The starting design is a 120-residue nanobody (VHH) modelled against the peptidase M22 glycoprotease from Geobacteraceae. Every structure and effect on binding described here is a computed best guess, not a measurement.

Target: MICLCIETAAARVGIALTSDGRLLAESLLDAPGGRQNALLMPELQRLLDQNNLTTSRIDLFACATGPGSFTGVRTGIAATQGLALAAGKPCTAVSTLAMLAMNLPHAAWPVCPMLDARKNEVYTGLYRTDEHATQLTQDCVTAPADFLQRLNGPTIFVGDGALRYQALIRQTMGQNALFAPLSHQLIRPSSGCLLAEAALQNGTAVPPELLLPTYLRLSEAELSRQQKI

Starting design: QVQLVESGGGLVQAGGSLRLSCAASGFTSDGYDMAWYRQAPGKQRELVAAILYYGRKIYADFVKGRFTISRGNAKNTVYLQMNSLSVEDTAVYYCATAVDGDGGKVRIYWGQGTQVTVSS

Residues are numbered sequentially along each chain, with no antibody numbering scheme. The binder's CDR3 runs past target Phe70 and Tyr215 and reaches the stretch from Ala117 to Glu121. CDR2 rests on the target helix bearing Arg74, Ala78 and Gln81, and on the loop around Leu212. CDR1 hydrogen-bonds to target Arg74 and Tyr215, while the framework lies along the target's C-terminal end.

Would the V99I variant outcompete the starting design for the target? Plausibly not; their predicted binding looks evenly matched. Binder Val99, in CDR3, only grazes target Phe70, and isoleucine does the same. The extra carbon seems to find nothing new to touch, and valine stays.

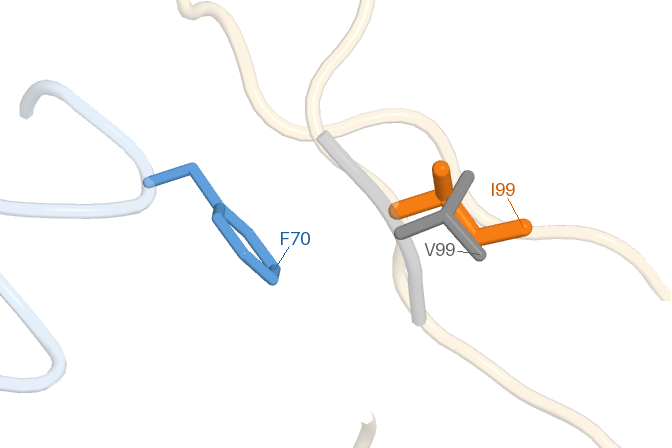
V99I beside target Phe70, with the old side chain in gray, the new one in orange and the target in blue. Throughout, dashed lines are the polar contacts of just the one model drawn; the text follows the consensus of the predictions, so the two can differ.

How should the A98W variant rank against the starting design? Below it in predicted binding. Binder Ala98, in CDR3, sits against target Tyr215, but with tryptophan there the complex cannot be modelled reliably. There are no new contacts to read, though a space that suits a methyl group is probably too tight for an indole ring.

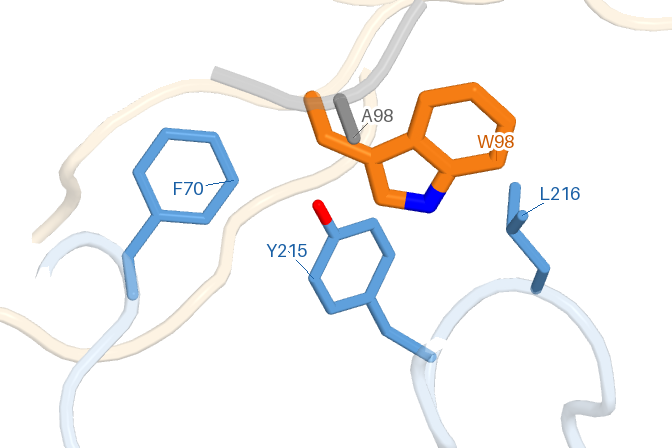
A98W with target Phe70, Tyr215 and Leu216.

Weaker or stronger: the binder with Y53N? Neither, by prediction. In the binder's CDR2, Tyr53 lies against target Arg74. Asparagine keeps that contact and adds a hydrogen bond to the arginine, while framework Trp110 loses touch with target Gln226. The new bond may simply offset the loss of aromatic surface, and the edit is not kept.

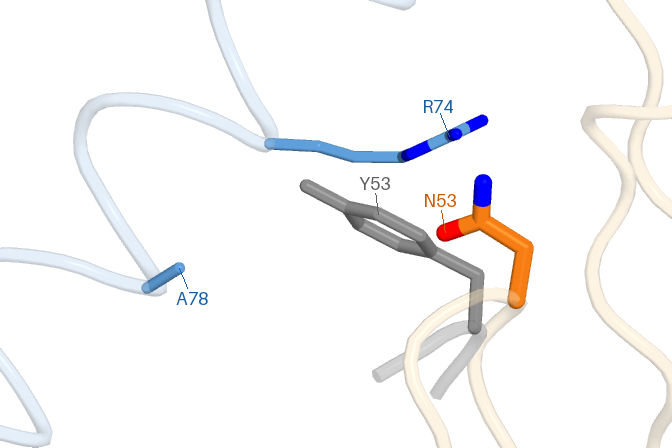
Y53N with target Arg74 and Ala78.

Up, down or flat: binding after G31E+D33W? Far down, in the prediction. Both positions are in the binder's CDR1, where the Gly31 backbone hydrogen-bonds to target Arg74 and Asp33 hydrogen-bonds to target Tyr215. The variant has no dependable placement on the target. Losing glycine's flexibility could disturb the first bond, and a bulky tryptophan could break the second, but the two effects cannot be separated.

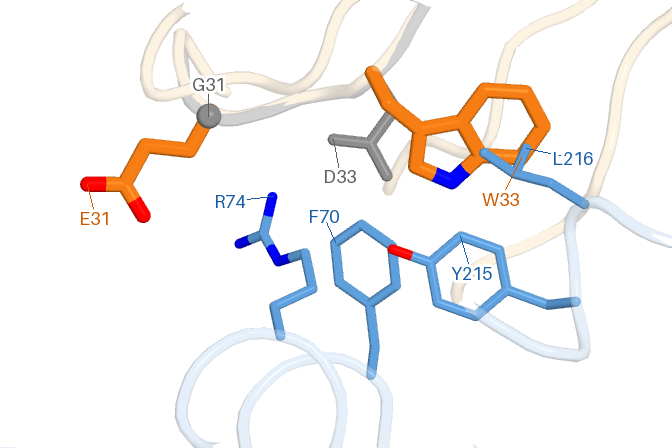
G31E+D33W laid onto the earlier design's pose, with target Phe70, Arg74, Tyr215 and Leu216.

Does D100E raise predicted binding? It does. Binder residue 100, in CDR3, leans on target Phe70 both before and after, and nearby binder Asp102 loses its salt bridge to target Lys119. Those contacts do not explain the gain, although glutamate's extra methylene might fit the ring better while keeping the negative charge. The D100E variant becomes the best design so far.

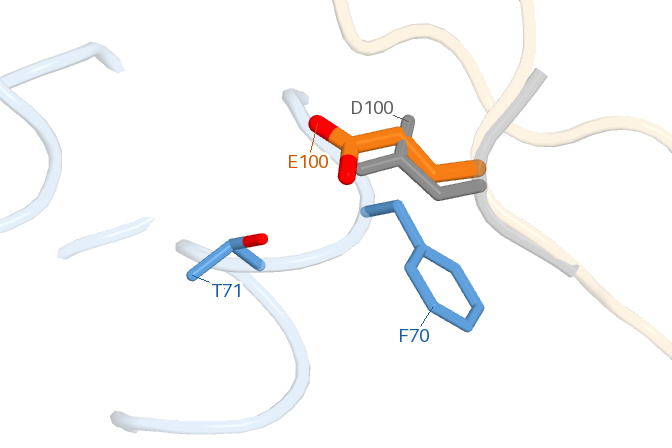
D100E with target Phe70 and Thr71.

How does the binder with K105R compare with the best design so far? It is predicted to underperform. Binder Lys105, in CDR3, hydrogen-bonds to the backbone of target Ala117 and Arg118, forms a salt bridge with Glu121, and nestles among Ala117, Glu121, Tyr123 and Val141. Arginine retains only the salt bridge and the contact with Ala117. Positive charge alone seems insufficient: lysine's compact ammonium tip probably reaches backbone oxygens in a way that a broad, flat guanidinium cannot.

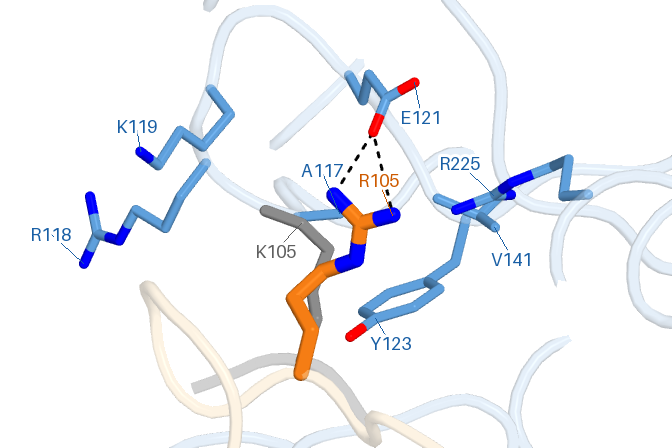
K105R with target Ala117, Arg118, Glu121, Tyr123 and Val141.

Would the I58A+I108M variant outcompete the best design so far? Yes, the prediction suggests it would. In the binder's CDR2, Ala58 touches target Leu212 as isoleucine did, and in CDR3, residue 108 only brushes target Tyr215 either way. The contact changes lie elsewhere: binder Tyr54 now presses on target Gln81 and binder Arg56 on target Leu85, while framework Leu47 leaves target Leu212. A smaller residue at 58 may let CDR2 settle against the helix, but neither edit is tested alone. Both are carried forward.

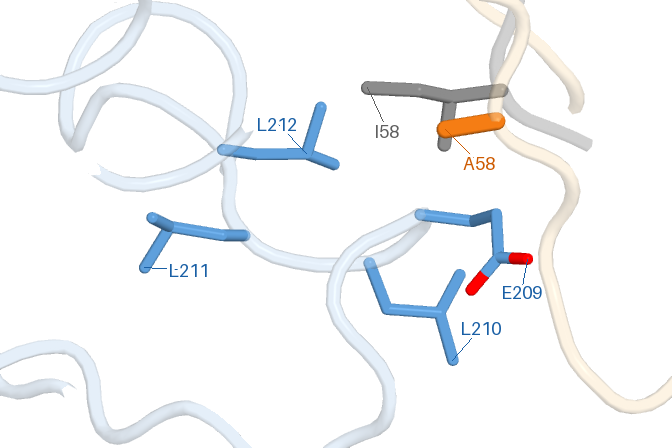
I58A with target Glu209, Leu210, Leu211 and Leu212.

Where should the D102E variant rank against the best design so far? Level with it in predicted binding. Either acid at this CDR3 position rests against target Lys119, so the added length appears to matter little. Binder Met108 makes fuller contact with target Tyr215, without evident benefit, and Asp102 stays.

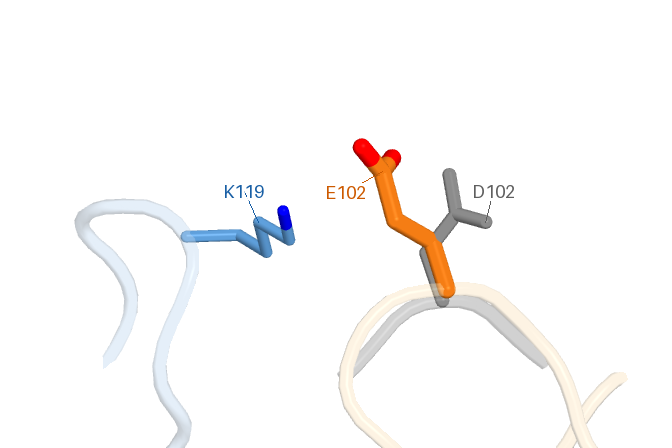
D102E with target Lys119.

Is the binder with E100L+D102Y weaker or stronger? Much weaker, as modelled. Binder Leu100 still meets target Phe70, and binder Tyr102 keeps the contact with target Lys119 and even adds a hydrogen bond. The only contact lost is between binder Lys105 and target Tyr123, which hardly explains so large a drop. One possibility is that removing two negative charges spoils CDR3's attraction to a surface carrying Arg74, Arg118 and Lys119, though either edit could be responsible.

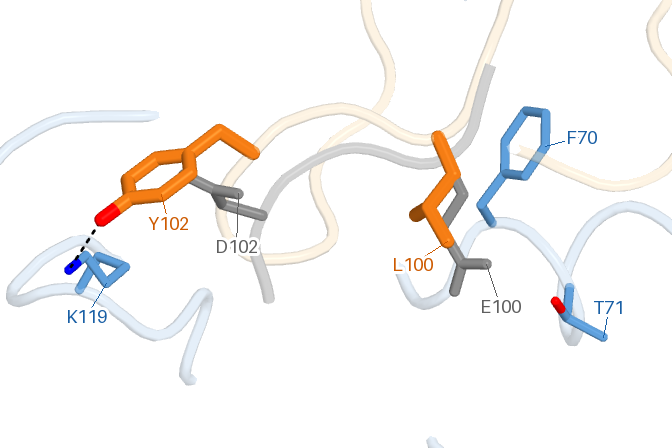
E100L+D102Y with target Phe70, Thr71 and Lys119.

Does binding go up, go down or stay flat when K105R is made with I58A+I108M in place? It is predicted to go down. Arginine again keeps the salt bridge to target Glu121 and the contact with Ala117, but gives up the backbone hydrogen bonds and the contacts with Tyr123 and Val141. The repeat supports the idea that this site selects for lysine's shape as well as its charge.

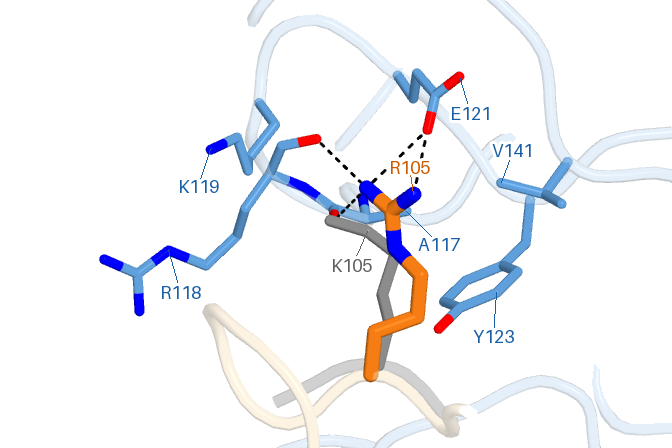
K105R with target Ala117, Arg118, Lys119, Glu121, Tyr123 and Val141.

Does V106A raise binding? It doesn't; predicted binding is flat. Binder Val106, in CDR3, touches target Phe70 and Tyr215, and alanine still reaches both rings. Valine's branches therefore look dispensable, but with nothing gained the edit is left behind.

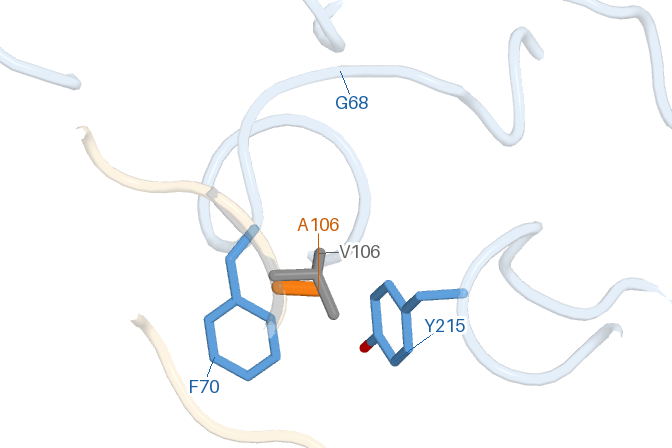
V106A with target Gly68, Phe70 and Tyr215.

How does G104Y affect the binder? It is expected to underperform the best design so far. Binder Gly104, in CDR3, makes a backbone-to-backbone hydrogen bond with target Phe70. Tyrosine trades that for contacts with target Ser69, Ala117 and Arg118, a hydrogen bond to Arg118, and another from its own backbone to Tyr123. Next door, binder Lys105 loses its bonds to the target backbone and its contact with Tyr123. Making room for the ring probably shifts the loop, costing more than the new contacts return.

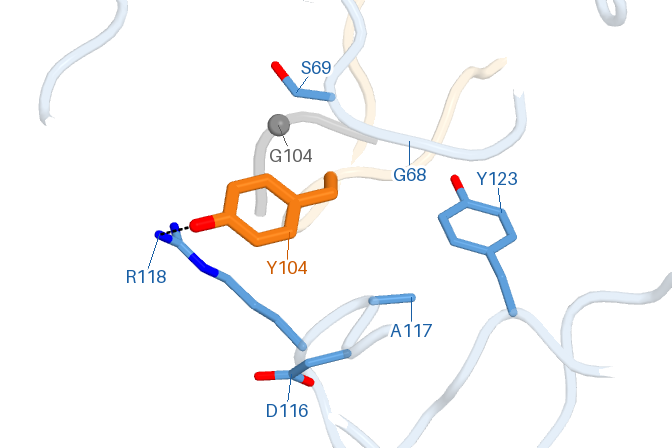
G104Y with target Ser69, Ala117, Arg118 and Tyr123.

Would the G103L variant outcompete the best design so far? No, it is predicted to lose. Binder Gly103, also in CDR3, skims target Ala117, Arg118 and Lys119. Leucine makes firmer contact with the latter two, but binder Asp102 comes away from target Lys119 and binder Lys105 from target Tyr123. As at 104, adding a side chain seems to unsettle the neighbours, perhaps because this turn depends on glycine's flexibility.

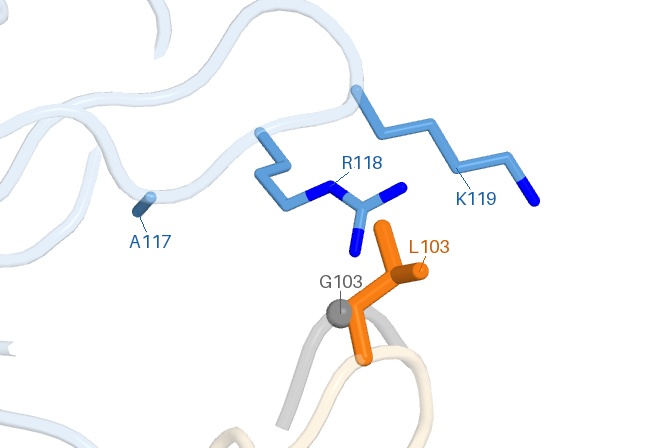
G103L with target Ala117, Arg118 and Lys119.

How should the R56I variant rank against the best design so far? Above it in predicted binding. Binder Arg56, in CDR2, lies on target Gln81 and Leu85. Isoleucine keeps both contacts and also reaches target Glu209. A compact, nonpolar side chain plausibly suits the surface around Leu85 better than a long, charged one that is costly to immobilize and shield from water. R56I is carried forward.

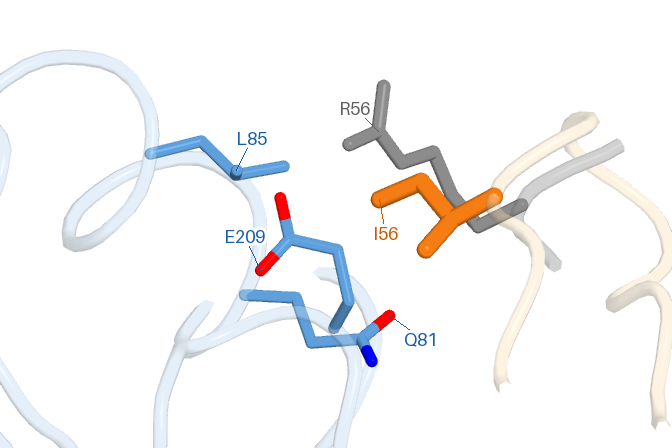
R56I with target Gln81, Leu85 and Glu209.

Weaker or stronger: the binder with E100W+D102V? Far weaker, by prediction. Beforehand, binder Glu100 rests on target Phe70 and binder Asp102 only just reaches target Lys119. Afterward, no trustworthy arrangement of the complex emerges. Tryptophan may be too large here, and this pair, like E100L+D102Y, strips both acids from the loop. Neither edit can be singled out.

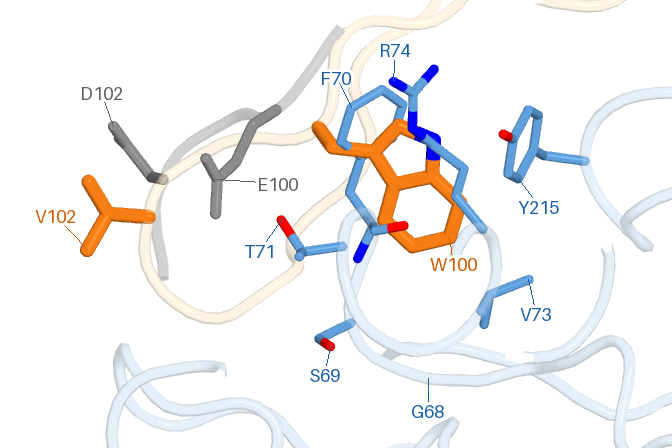
E100W+D102V laid onto the earlier design's pose, with target Ser69, Phe70, Thr71, Arg74 and Tyr215.

The best design overall carries R56I+I58A+D100E+I108M. Its predicted binding is far better than that of the starting design, and its interface is modelled with confidence.

Final design: QVQLVESGGGLVQAGGSLRLSCAASGFTSDGYDMAWYRQAPGKQRELVAAILYYGIKAYADFVKGRFTISRGNAKNTVYLQMNSLSVEDTAVYYCATAVEGDGGKVRMYWGQGTQVTVSS

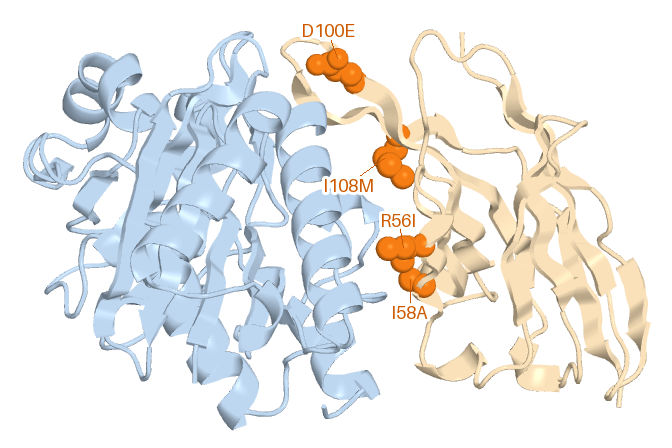
The whole final complex, with the target in pale blue, the binder in pale orange and the side chains changed by R56I+I58A+D100E+I108M as orange spheres.

For this target, the predictions favor a CDR3 that presents lysine at 105 to target Glu121 and the backbone of Ala117 and Arg118, with glycines at 103 and 104 leading into it. They prefer glutamate to aspartate at binder position 100, against target Phe70, and accept either acid at 102. Small residues suit the binder positions beside target Tyr215: alanine at 98, and valine or alanine at 106. Valine and isoleucine serve equally at 99.

In CDR2, the predictions favor nonpolar isoleucine at 56, facing target Leu85, and alanine at 58, which is supported only in combination with CDR3's Met108. Binder position 53 can meet target Arg74 with tyrosine or asparagine. Binder Gly31, Asp33, Tyr37 and Tyr54 supply hydrogen bonds in both the starting and final models, though none is tested alone. The changes to avoid, on this computed evidence, are arginine at 105, bulk at 98, 103 or 104, the G31E+D33W pair, and replacing both acids at 100 and 102 with hydrophobic or aromatic residues.